# Reshaping a nanobody against a DUF1524 protein

The starting design was a nanobody that laid its CDR2 across a strand and a helix of the target, a DUF1524 domain-containing protein from Actinomycetota. All structures here were modelled, so every effect on binding is a prediction rather than a measurement.

Target: MAAHTGYSRAKFSSGWGSIAQGDRTCDLRNYILTRDLTKITRKAYDWCLVATGDLKDPYTGKLIHFVRGVKTSNAVQIDHVVALSNAWGTGAQRISETSRYQLANDPLNLLAVDGPTNSSKSDKDASLFLPRVGYQCKYVARQLAVKKRYKLWVTSPEKSAMLRVLNTCPKQNLP

Starting nanobody: EVQLVESGGGLVQAGGSLRLSCVASGIDLSIYSLAWYRQPPGNERDWVATIFNGIIISADSVKGRFTVSRDNAKNTLYLQMNSLEPEDTATYYCWDEGNRIWGQGTLVTVSS

The two are predicted to dock like this:
Amino acid sequence: MAAHTGYSRAKFSSGWGSIAQGDRTCDLRNYILTRDLTKITRKAYDWCLVATGDLKDPYTGKLIHFVRGVKTSNAVQIDHVVALSNAWGTGAQRISETSRYQLANDPLNLLAVDGPTNSSKSDKDASLFLPRVGYQCKYVARQLAVKKRYKLWVTSPEKSAMLRVLNTCPKQNLP
Amino acid sequence: EVQLVESGGGLVQAGGSLRLSCVASGIDLSIYSLAWYRQPPGNERDWVATIFNGIIISADSVKGRFTVSRDNAKNTLYLQMNSLEPEDTATYYCWDEGNRIWGQGTLVTVSS
């Protein structure tokens, strides 16, 4: 585990990137909401903005009705599946600044999830946080795919936890 | 032979616009990561913007003014530069990270 000295979110991003959706360019947060939610409605004045939708939360399995608003938007948050602070401590401080920007904006590392669960997960690795049992195999596989793409390592406790999960799902492929 | 060739540079007044092109020949542009960099006179090469897997990220100094796009049918990466400032004066290079090749550069000069 490398030291956490020098970590800040600014090392990874100054905000969400963007992506083309047809003839328009939308911010990445709304792109992920579009990918992960069903029954989506959009704001009339800006098609990029997701107004409502349903999330079957991968972390808890619960159905969450997303409604955009000052007090309601936080019910669904976009999680960095490999948390940025964890990435910093497991090799991101040794890769280029532009690679860190890619890691923070890579849809492979982004998932719409339950807000309270995301807050509880925080920057924990698989040894300290796992989602519901039915998602654990996909969760670990996704974390490994991200860490492989960005040349990050796993700590010994993290590896042990990931192996325990993966031993229950020998057919699980990396995403 | 694999090559990236930039074009569209030139002299422009502050506040003006330019569109740069980077055309790949001999290979398809990578799906991993394509970027624009720039080298101001007497300085190191600085990152400008990247497109990877359809996602666009930009340096703060150009955010809102520069836009990256690609046209796969023409095997071309574009940089649209608006509201140009004298500080944008540089040689602009395209970089194909997946194929690990640089273009030769195109000079942009922004006069006050």

Numbering runs sequentially along each chain, without an antibody scheme. At the strand, binder I56 paired its backbone with target S18, while binder I55 nestled against target I19, L28 and P107. Around the helix, binder F52 covered target Q102, N105 and D106, with binder I57 and W47 resting nearby. Binder S33 and E97 hydrogen-bonded to target Q102, and binder D60 to target S14.

This was the first baseline, the best design so far, on which replacements were tried.

## Round 1: S33Y and F52E

Tyrosine replaced the serine bonded to target Q102, and glutamate replaced the ring covering target Q102, N105 and D106. Predicted affinity fell sharply, and no reliable binding arrangement emerged. Crowding at 33 or a buried charge at 52 could have been responsible.

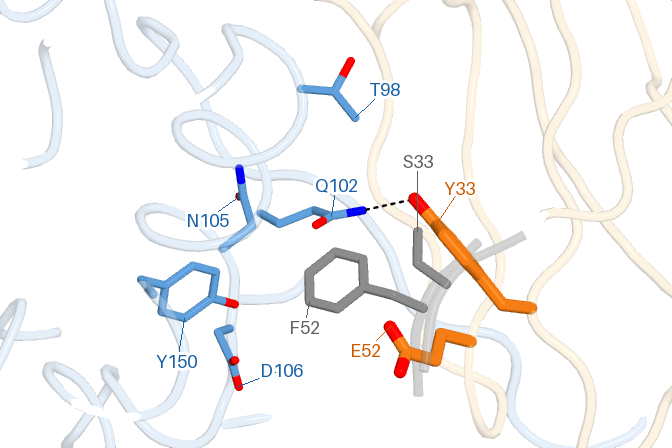
Binder F52E and S33Y, with old side chains gray and new ones orange, beside target T98, Q102, N105 and D106 in blue. Here and below, any dashes link polar atoms that lie close in one sampled model; the text follows the consensus of the predictions, so the two can differ.

## Round 2: I55V and I57V

Two isoleucines each lost a carbon: I55, against target I19, L28 and P107, and I57, against target Y101, Q102 and N105. Predicted affinity held steady, and the baseline stayed. V55 kept its partners, but V57 retained only N105, and binder E97 lost its bond to target Q102. Those contacts apparently mattered little.

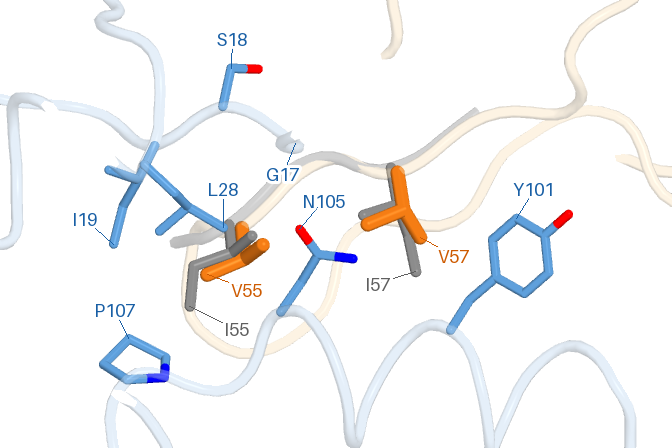
Binder I55V and I57V near target I19, L28, Y101, N105 and P107.

## Round 3: G54L and I55S

G54, which only brushed target S18, I19 and A20, became leucine, while I55, on the target's I19, L28 and P107 patch, became serine. The result was a large predicted loss, with no dependable placement. A small polar serine probably suited that greasy patch poorly, although the pair did not isolate it.

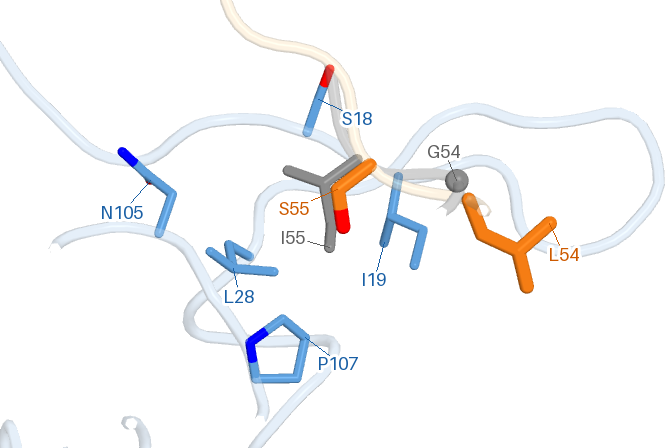
Binder I55S and G54L, laid onto the earlier design's pose, near target S18, I19, L28 and P107.

## Round 4: I55V and S58Y

Valine again replaced I55 on the hydrophobic patch, and tyrosine replaced S58, which had no consistent partner. Predicted affinity was essentially unchanged, so neither was kept. V55 touched target I19 and P107 but no longer L28, and Y58 found nothing lasting to hold.

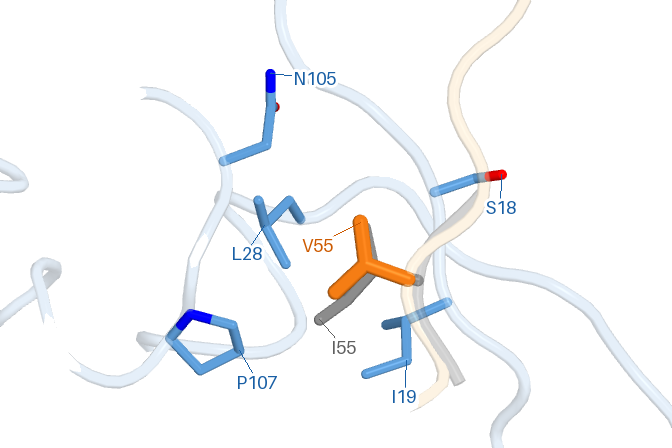
Binder I55V beside target I19, L28 and P107.

## Round 5: S33M and I55V

The same trim on the patch came with methionine in place of S33, a hydrogen-bond partner of target Q102. Predicted affinity fell. V55 preserved its contacts, but M33 merely leaned on Q102, and binder E97 also lost its bond there. Since valine had been tolerated, removing the hydroxyl at 33 was the likelier cause.

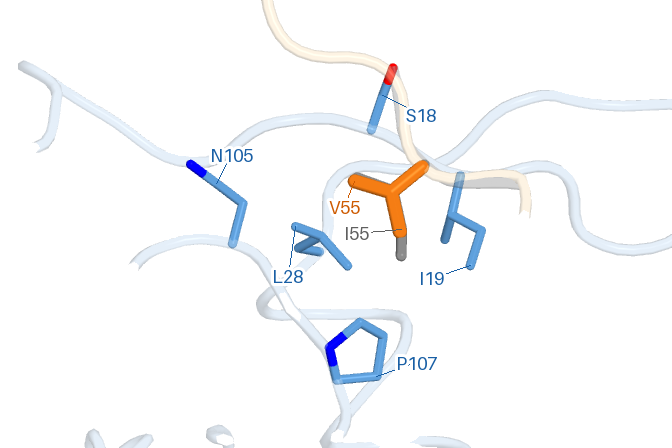
Binder I55V with target S18, I19, L28, N105 and P107.

## Round 6: S33T and G54L

S33, bonded to target Q102, became threonine, and G54, grazing the target strand, became leucine. This brought a predicted gain, and both entered the baseline.

T33 kept the hydrogen bond and added packing against Q102. L54 lay against target I19 and formed a backbone hydrogen bond with target A20, extending the strand pairing. Binder Y37 and E97 took up contact with target T98 as binder W47 left it, and binder E97 released Q102. Either replacement could have helped, since each combined a hydrogen bond with new packing.

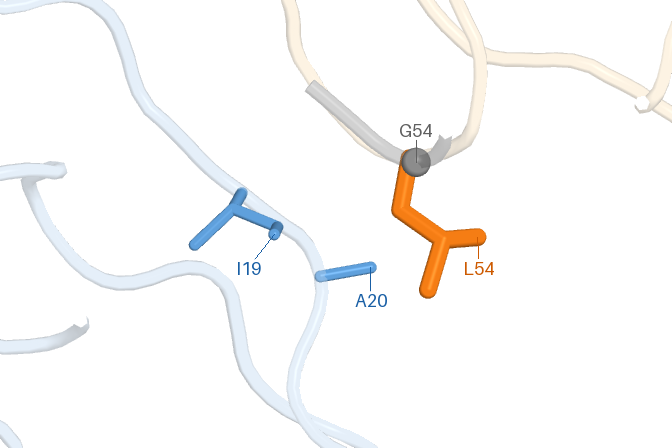
Binder G54L next to target I19 and A20.

## Round 7: I56F and E97N

Phenylalanine replaced I56, the backbone partner of target S18. Asparagine replaced binder E97, which by then bonded to target S96 and S99 and rested on T98. Predicted affinity rose, and both were carried forward.

F56 kept the backbone bond and also pressed against S18, while N97 reproduced the glutamate's contacts. The benefit may have come from the added packing, or from making the same bonds without stripping water from a charge.

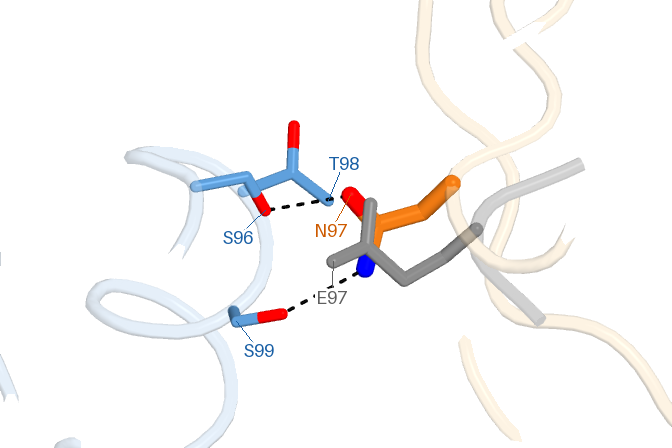
Binder E97N beside target S96, T98 and S99.

## Round 8: F52T and L54V

Threonine took the place of the ring over target Q102, N105 and D106, and valine that of the leucine at target I19 and A20. A steep predicted loss followed, and the complex could not be modelled with confidence. Losing the broad aromatic surface was a plausible cause, though the shorter valine may have contributed.

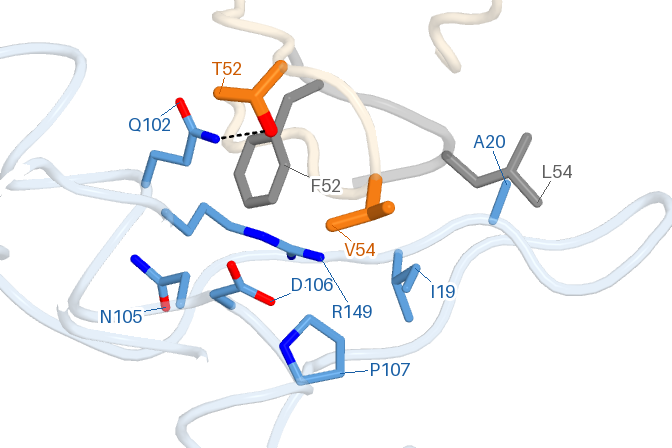
Binder F52T and L54V near target I19, A20, Q102, N105 and D106.

## Round 9: F52L, F56G and N97R

These replacements touched F52 over target Q102, N105 and D106, F56 at target S18, and N97 at target S96, T98 and S99. Predicted affinity dropped far below the baseline, leaving no trustworthy pose. Leucine lacked the flat ring, glycine could have loosened the strand, and arginine may have been too long.

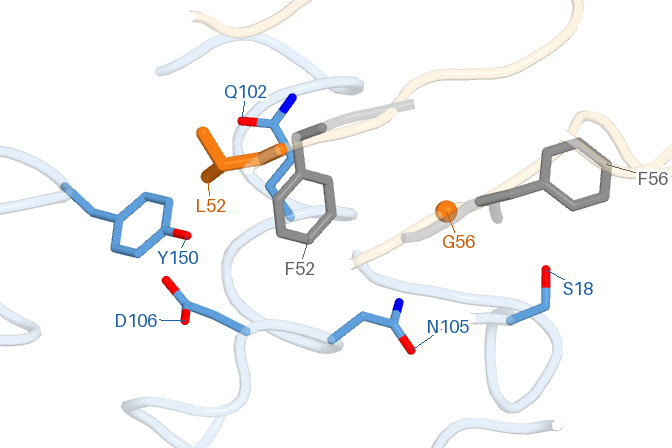
Binder F52L and F56G with target S18, Q102, N105 and D106.

## Round 10: T33D, F52L and N97L

T33 and F52, both against target Q102, became aspartate and leucine, while N97, bonded to target S96 and S99, became leucine. The predicted loss was severe, and the nanobody's position became uncertain. Leucine's side chain could not bond to the serines, but the new charge or the missing ring could equally have been to blame.

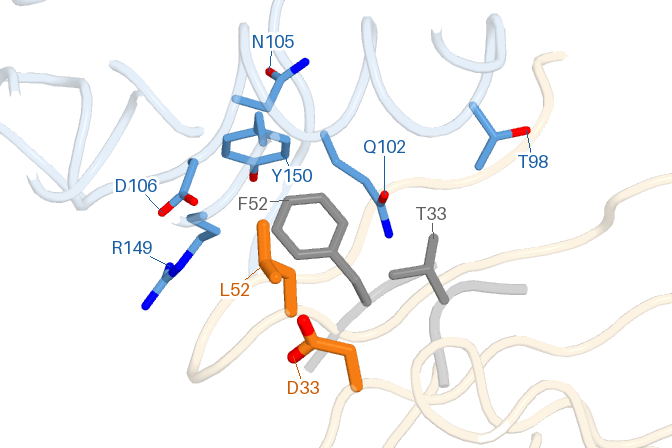
Binder F52L and T33D near target T98, Q102, N105 and D106.

## Round 11: I55L and F56M

Leucine replaced I55 on the hydrophobic patch, and methionine replaced F56 beside target S18. Predicted affinity fell heavily, with no credible pose to explain why. One possibility was that this strand preferred a residue branched at the beta carbon at 55, such as isoleucine or valine.

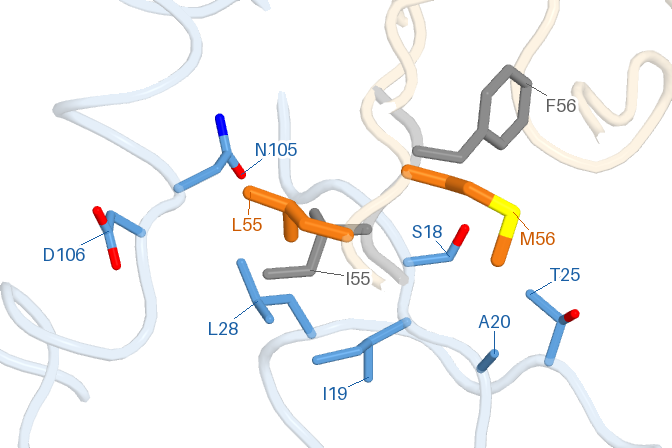
Binder I55L and F56M among target S18, I19, A20 and L28.

## Round 12: L54F

L54, lying on target I19 and backbone-bonded to A20, became phenylalanine. There was no clear predicted change, and leucine stayed. F54 kept the backbone bond but lost the I19 contact, suggesting that this packing was dispensable here.

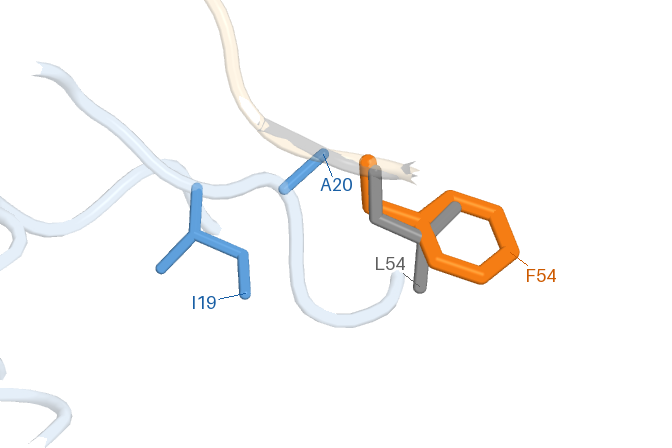
Binder L54F beside target I19 and A20.

## Round 13: G98N

Binder G98, a CDR3 residue without a lasting target contact, became asparagine. A predicted gain made this the new baseline. N98 had no regular partner on the target either, so contacts did not explain the result. Replacing a flexible glycine may have steadied the loop.

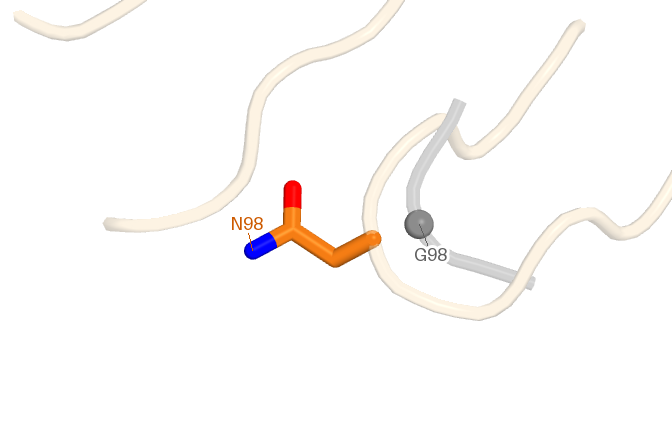
Binder G98N, with no target residue close enough to be drawn.

## Round 14: I55V, S58Y and R100K

Valine replaced I55 on the patch, tyrosine replaced S58, now skimming target S14, and lysine replaced R100, which had no stable target partner. Predicted affinity rose, and all three were kept.

V55 held the whole patch, Y58 made no persistent contact, and K100 just reached target S96 and S99. Binder L54 gained packing on target A20, while binder F56 and I57 lost theirs on target S18 and G17, respectively. The first two replacements had been neutral in round 4, which hinted at lysine, but the baseline had since changed.

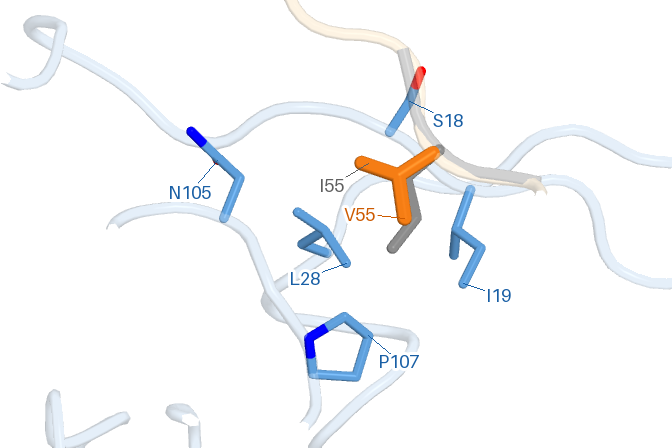
Binder I55V near target I19, L28, N105 and P107.

## Round 15: F52Y and L54A

F52, over target Q102, N105 and D106, gained a hydroxyl, while L54, against target I19 and A20, shrank to alanine. The pair gave a predicted loss.

Y52 hydrogen-bonded to the target backbone at Q102, N105 and D106 but stopped packing on N105. A54 held A20 and gave up I19. Perhaps the new bonds did not repay the cost of burying a hydroxyl, or alanine offered too little bulk.

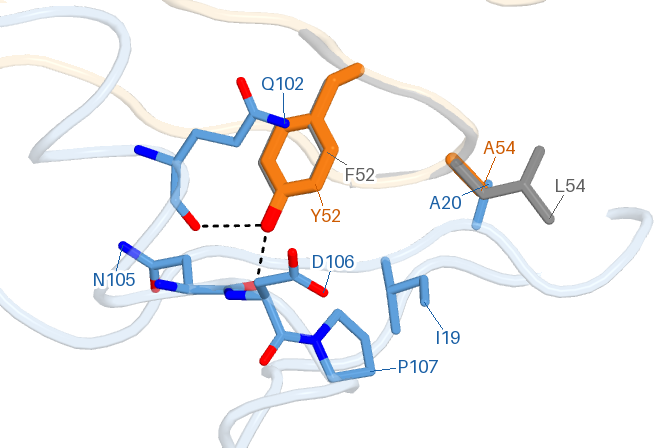
Binder F52Y and L54A beside target I19, A20, Q102, N105 and D106.

## Round 16: T33R and I57V

Arginine replaced T33, bonded to and resting on target Q102, and valine replaced I57, against target Y101 and N105. Predicted affinity fell a long way, and the baseline stood.

R33 bonded to target S99 and Q102 but lost the packing, while V57 kept its partners. Binder Y37 lost its bonds to target E97 and T98, and binder W95 left T98. New contacts from binder W47 to target T98 and binder K63 to the target W16 backbone did not compensate. With I57V tolerated earlier, the long arginine had probably disturbed its neighbours.

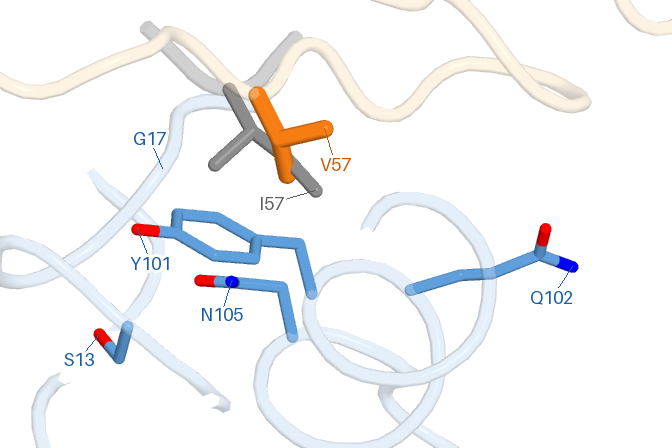
Binder I57V near target G17, Y101, Q102 and N105.

## What this target wants from a binder

The best design came from round 14 and carried S33T, G54L, I55V, I56F, S58Y, E97N, G98N and R100K. It showed a large predicted gain over the start and a confidently modelled interface.

Final nanobody: EVQLVESGGGLVQAGGSLRLSCVASGIDLSIYTLAWYRQPPGNERDWVATIFNLVFIYADSVKGRFTVSRDNAKNTLYLQMNSLEPEDTATYYCWDNNNKIWGQGTLVTVSS

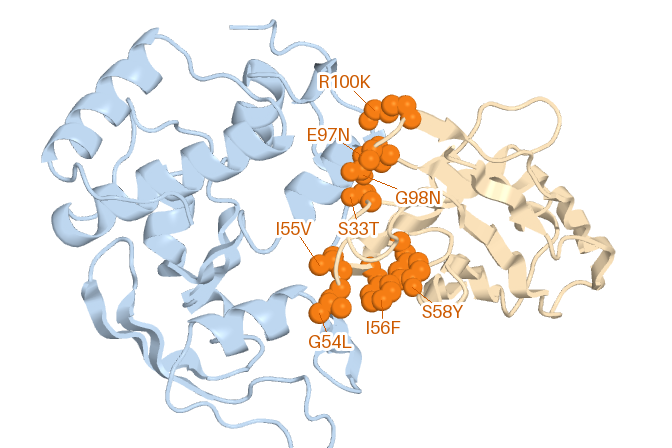
The whole final complex, with the target pale blue, the binder pale orange and side chains that differ from the start as orange spheres.

Along the strand, the predictions favored backbone pairing from binder 54 and 56 to target A20 and S18, with leucine or phenylalanine at 54 and phenylalanine at 56. Between them, isoleucine or valine at 55 suited target I19, L28 and P107.

Along the helix, they favored phenylalanine at binder 52, a small hydroxyl-bearing residue at 33 for target Q102, and an aliphatic residue at 57 for target Y101 and N105. Asparagine suited binder 97, facing target S96 and S99, and helped at binder 98 without steady contact. Binder Y37, W47, D60 and W95 completed the interface.

The predictions argued against long or charged residues at 33, serine or leucine at 55, and any tested replacement of F52, although each was seen only alongside other changes. Extra hydrogen bonds brought no predicted gain in the variants that gave up packing at 33 or 52.